Engineer: The target is a JAB domain-containing protein: MQDFRRDFEAHARQQFPSEACGVIVDGKYWRCRNIADDPTQDFVLDPRDYAVASFYGKIEAVVHSHPQGGIASAVDHCSCVETKTPWHIWSMPDDTWITIEP

The starting nanobody, numbered sequentially along its chain, is: EVQLQASGGGFVQPGGSLRLSCAASGATLDTGAVGWFRQAPGKEREFVSAITLGPDTRHYYADSVKGRFTISRDNSKNTVYLQMNSLRAEDTATYYCAWAKILSIFHFTDYWGQGTQVTVSS

The two are predicted to dock like this:
Amino acid sequence: MQDFRRDFEAHARQQFPSEACGVIVDGKYWRCRNIADDPTQDFVLDPRDYAVASFYGKIEAVVHSHPQGGIASAVDHCSCVETKTPWHIWSMPDDTWITIEP
Amino acid sequence: EVQLQASGGGFVQPGGSLRLSCAASGATLDTGAVGWFRQAPGKEREFVSAITLGPDTRHYYADSVKGRFTISRDNSKNTVYLQMNSLRAEDTATYYCAWAKILSIFHFTDYWGQGTQVTVSS
């Protein structure tokens, strides 16, 4: 298990049943707030947390959880392309990780 | 054109205080975050402190400055401040401020000010 996965899983368990999200900065997990109107159904990564994370180093990836499972959504794929970084998604019921590329 | 002006540096004895200012012109500091960084000769630039903009403001500090430095903002003056207390020789550096202005959830534009020198010496 990569170091960021363990730290993210802890965050995601604390936020359950809400989606947790954050970024990878220099190989380490950086927690971000999910500011979606309904964080149990969607995530909107707080752009201020994203900006502060960029002060600490290069943002290498976006990470979020699917508390109800499932594959990467069409929105996940489109946003991944927009960020030009890999996205790592943890499907909590299956305990599986999915990586999508831009 | 957006410009950041960092000021307030100077010479100070150990234990002294300085207040740095990061004033923006050409745009209002309304989204994203403003950060302070420093760079001593021969060293990599390092993060010092940051403040988020807008409501529900959050403050961040590097471990080396916690308890000694305070970041704040004055919206009426479009300015972010770094109050530096209990200064030490190791705080000697050129200090820079930066604004990460949010364009969208995953996109921001960086603006950097010119540096201001802080020298702590007995």

Analyst: All structures and binding outcomes here are predictions, with no experiments behind them.

Engineer: Before I order F106W in the binder, does it hurt binding?

Analyst: No, it is predicted to help, and it becomes the baseline. In CDR3, Phe106 rests against the target's Leu45, Tyr50, Thr83 and Trp87. Tryptophan keeps those neighbours and also reaches Val62, Ser79 and Glu82, so its larger ring may fill this partly hydrophobic pocket more fully.

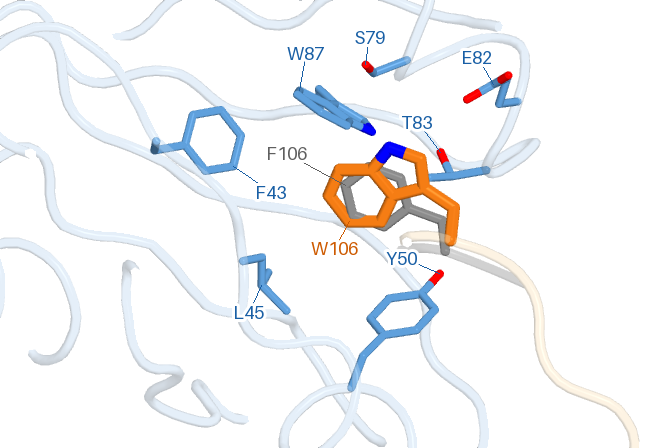
F106W, with the old side chain gray, the new one orange, and target residues including Leu45, Tyr50 and Trp87 blue. The close-ups each come from a single predicted structure, whose polar contacts are dashed; some don't hold up in repeat predictions, and the text doesn't count them.

Engineer: Is T52D a favourable change?

Analyst: It is predicted to be neutral, so Thr52 stays. This CDR2 threonine lies against target Arg48. Aspartate forms salt bridges with target Arg33 and Arg48, but sits near the like-charged Asp49. A backbone hydrogen bond also appears between binder Asp56 and target Arg33, while one between binder Leu53 and target Arg48 disappears. These effects may cancel.

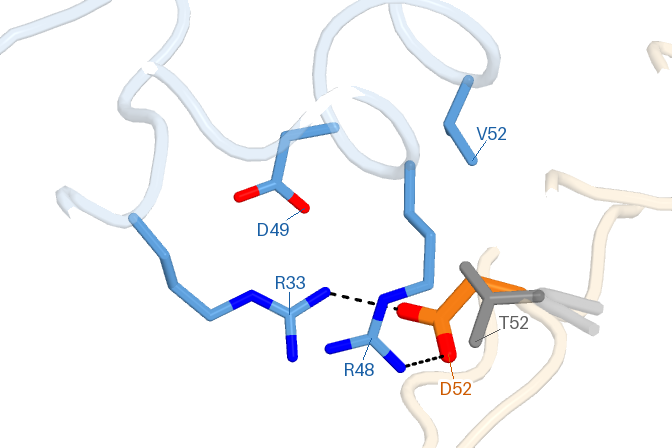
T52D with target Arg33, Arg48, Asp49 and Val52.

Engineer: What does F108V do to affinity?

Analyst: It lowers predicted affinity, so Phe108 stays. This CDR3 ring meets Tyr50, Ala51 and Ser54 on a target helix, and valine no longer reaches Ser54. Binder His107 also loses target Glu82, although binder Ala100 gains target Ala51. Valine is probably too small to cover the helix as well.

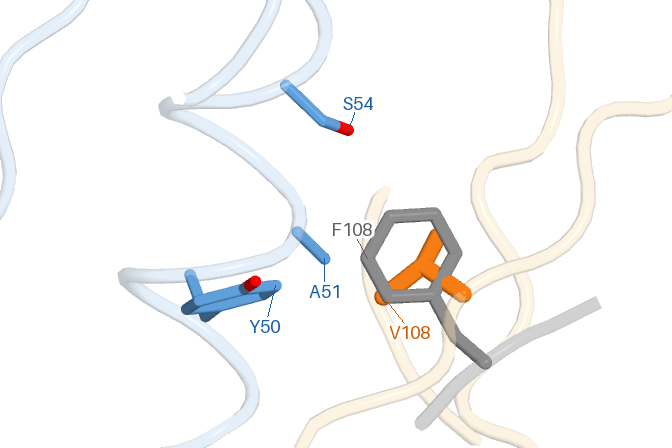
F108V with target Tyr50, Ala51 and Ser54.

Engineer: Does the T31D variant retain, exceed or fall short of the baseline's binding?

Analyst: It exceeds it in the predictions and is carried forward. Thr31 in CDR1 has no consistent target contact, whereas aspartate forms a salt bridge with target Arg48. The benefit plausibly comes from adding a charge pair without giving up an existing contact.

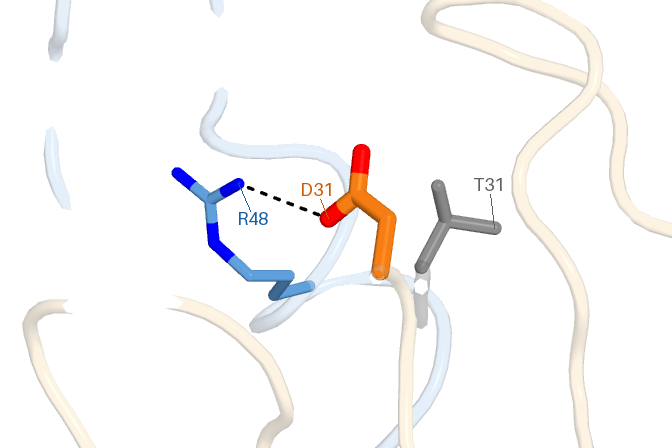
T31D with target Arg48.

Engineer: Would A98S be a gain or a loss?

Analyst: Neither, as modelled, so Ala98 stays. At the base of CDR3, both alanine and serine only graze target Phe55, and the added hydroxyl finds no partner on the target.

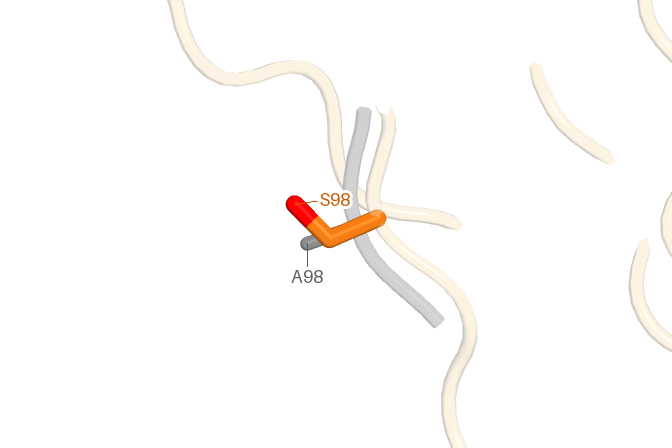
A98S, with no target residue near enough to draw.

Engineer: With I102V, does the binder become less sticky toward the target?

Analyst: No, it is predicted to be equally sticky, and the baseline stands. Either side chain at this CDR3 position sits against target Pro47, suggesting that isoleucine's extra carbon adds little.

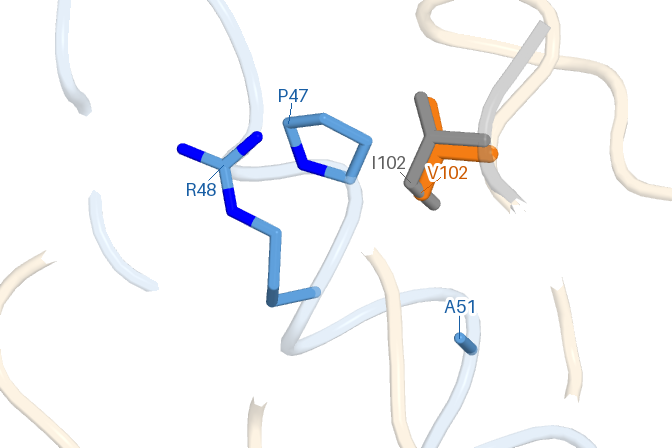
I102V with target Pro47, Arg48 and Ala51.

Engineer: Before D110L goes on the order sheet, does it hurt binding?

Analyst: No, predicted binding improves, and Leu110 joins the baseline. Asp110 in CDR3 makes no lasting target contact, while leucine reaches target Phe55. That ring already touches binder Ala33, Phe37, Phe47, Ala50 and Ala100, so replacing a charge with a hydrocarbon probably extends its nonpolar surroundings.

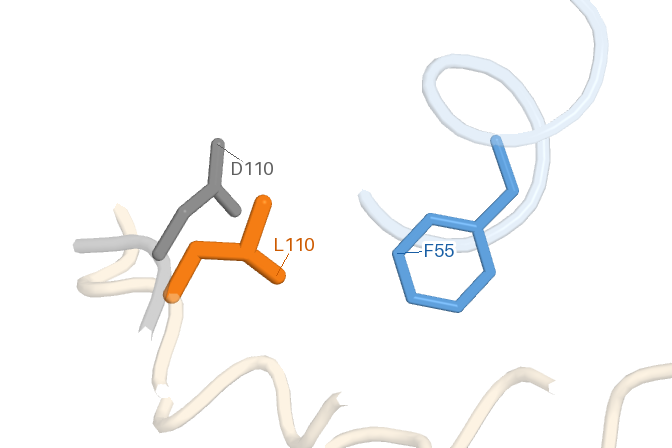
D110L with target Phe55.

Engineer: On this new baseline, is I102V favourable?

Analyst: It is again neutral in the predictions, so Ile102 stays. Valine preserves the contact with target Pro47. Binder Leu110 loses its contact with target Phe55 at no evident cost, so that contact may not be the whole explanation for leucine's benefit.

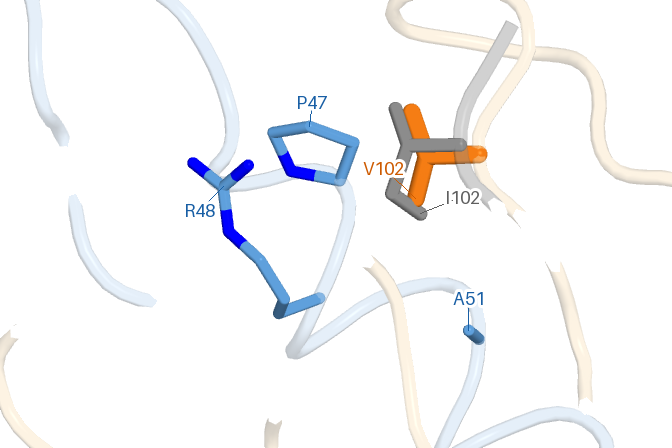
I102V with target Pro47, Arg48 and Ala51.

Engineer: What does V34I do to affinity?

Analyst: Nothing meaningful: computed affinity holds steady, and Val34 stays. This CDR1 position only brushes target Phe55 with either residue, so the extra bulk adds no real contact.

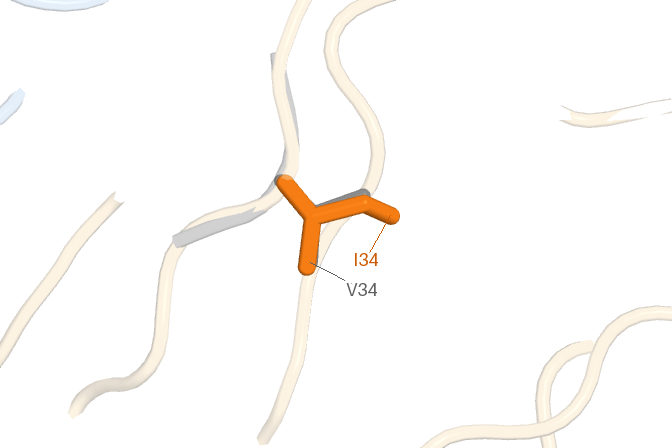
V34I, with no target residue close enough to show.

Engineer: Does the G32W variant match, exceed or fall short of the baseline?

Analyst: Its predicted binding falls short, so Gly32 stays. Both residues make only glancing contact with target Arg48, which leaves the loss unexplained. Possibly CDR1 needs glycine's flexibility or small size here.

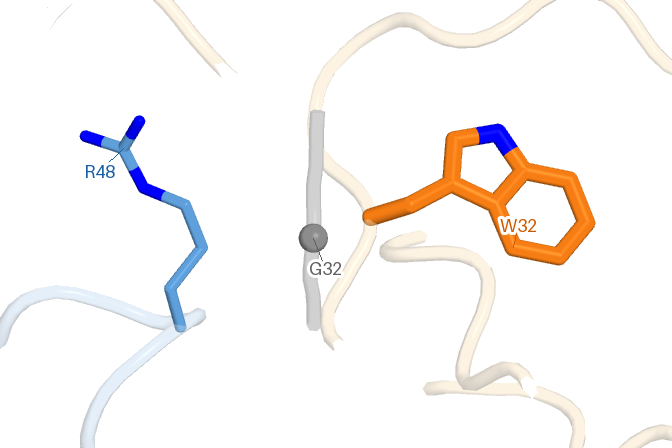
G32W with target Arg48.

Engineer: Would reverting with W106F be a gain or a loss?

Analyst: Neither, by prediction, and the baseline keeps Trp106. Phenylalanine gives up target Val62, Ser79 and Glu82, while binder Ile105 picks up target Leu45, which may compensate. Tryptophan's earlier advantage does not show in this background, so its wider reach cannot be called essential.

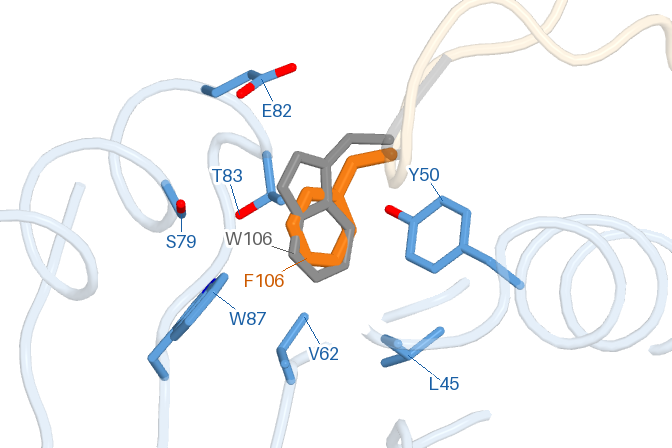
W106F with target residues including Leu45, Tyr50, Val62 and Trp87.

Engineer: Does H107V make the binder less sticky?

Analyst: No, it is modelled as equally sticky, and His107 stays. This CDR3 histidine leans on target Glu82, which valine scarcely reaches. That contact seems to contribute little.

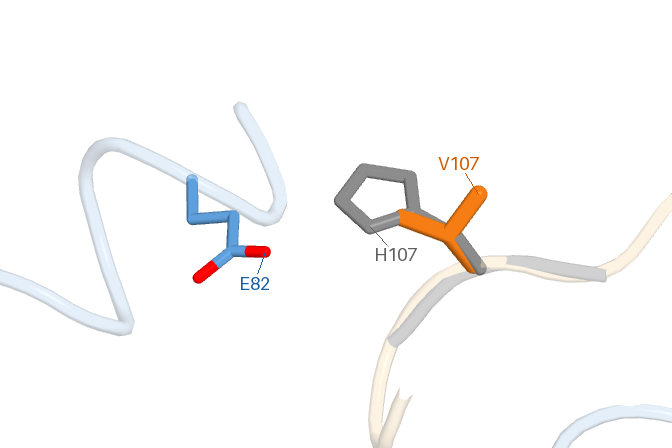
H107V with target Glu82.

Engineer: If I order I105F, should I expect binding to suffer?

Analyst: No, it is expected to be essentially neutral, so Ile105 stays. Isoleucine in this CDR3 position touches target Val44, and phenylalanine adds target Pro47. Touching more of the target does not automatically improve a design.

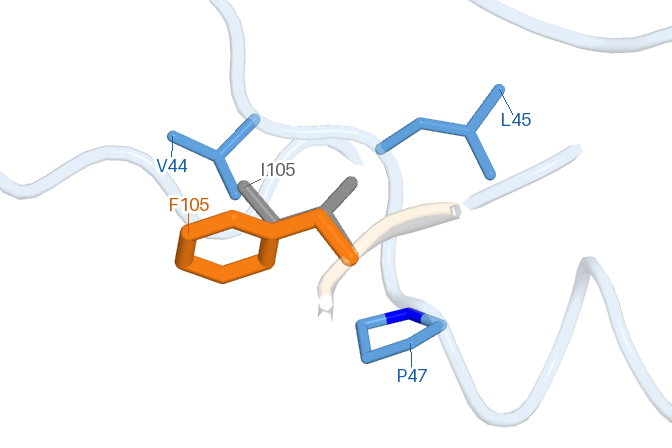
I105F with target Val44, Leu45 and Pro47.

Engineer: Is R58L favourable for binding?

Analyst: It is predicted to be neither favourable nor harmful, and Arg58 stays. This CDR2 arginine forms salt bridges with target Asp46 and Asp49, but lies near the target's positive Arg33 and Arg48. Leucine still touches Arg33 and removes both attraction and repulsion, which may balance out. Binder Asp56 also trades its salt bridge with target Arg33 for a backbone hydrogen bond.

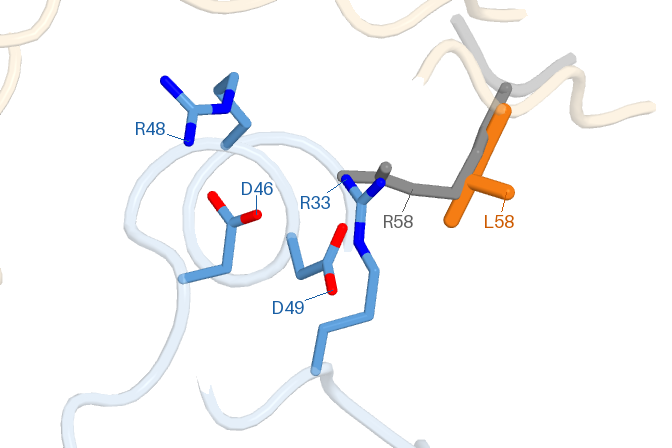
R58L with target Arg33, Asp46, Arg48 and Asp49.

Engineer: How does I102L affect affinity?

Analyst: Predicted affinity holds steady, and the baseline is unchanged. Leucine keeps isoleucine's contact with target Pro47 and adds target Arg48. With valine also tolerated, this position seems indifferent to the exact shape of a branched hydrocarbon.

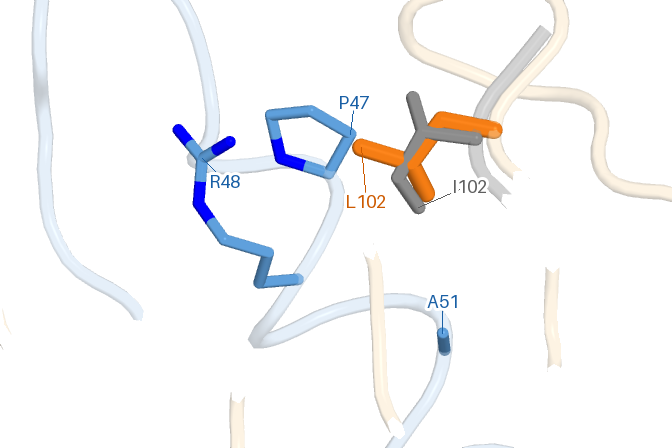
I102L with target Pro47, Arg48 and Ala51.

Engineer: Does the S104I variant retain, exceed or fall short of the baseline's binding?

Analyst: It retains it, as computed, and Ser104 stays. This CDR3 serine skims target Pro47 and Glu82, while isoleucine has no persistent target contact. Binder His107 and Leu110 also lose touch with target Glu82 and Phe55, respectively. The contacts do not explain why this costs nothing.

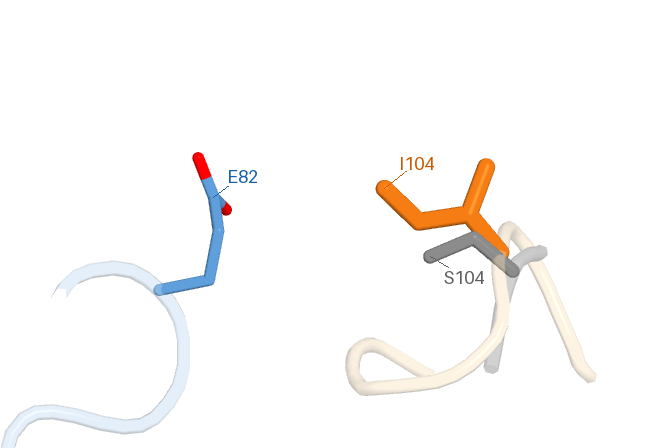
S104I with target Glu82.

Engineer: Which design is best overall?

Analyst: The one carrying F106W, T31D and D110L. Its predicted binding is far better than the starting design's, and its interface is modelled with confidence. Its sequence is: EVQLQASGGGFVQPGGSLRLSCAASGATLDDGAVGWFRQAPGKEREFVSAITLGPDTRHYYADSVKGRFTISRDNSKNTVYLQMNSLRAEDTATYYCAWAKILSIWHFTLYWGQGTQVTVSS

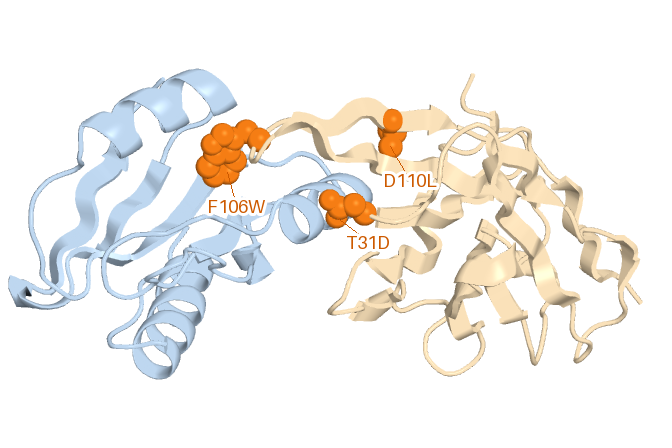
The final complex, with the target pale blue, the binder pale orange, and the side chains from T31D, F106W and D110L as orange spheres.

Engineer: What does this target want from a binder?

Analyst: The predictions favour nonpolar coverage with a well-placed charge alongside. Target Phe55 is surrounded by the binder's alanines at 33, 50 and 100, framework Phe37 and Phe47, and position 110, where leucine does better than aspartate. Binder position 106 suits a large aromatic against target Leu45, Tyr50 and Trp87, with tryptophan at least as good as phenylalanine. Binder position 108 prefers phenylalanine to valine against the target helix. An aspartate at binder position 31 pairs usefully with target Arg48, whereas one at 52, near target Asp49, brings no net gain.

They argue against shrinking binder Phe108 or putting a bulky residue in place of binder Gly32. The changes tried at binder positions 34, 58, 98, 102, 104, 105 and 107 are tolerated but offer no predicted advantage.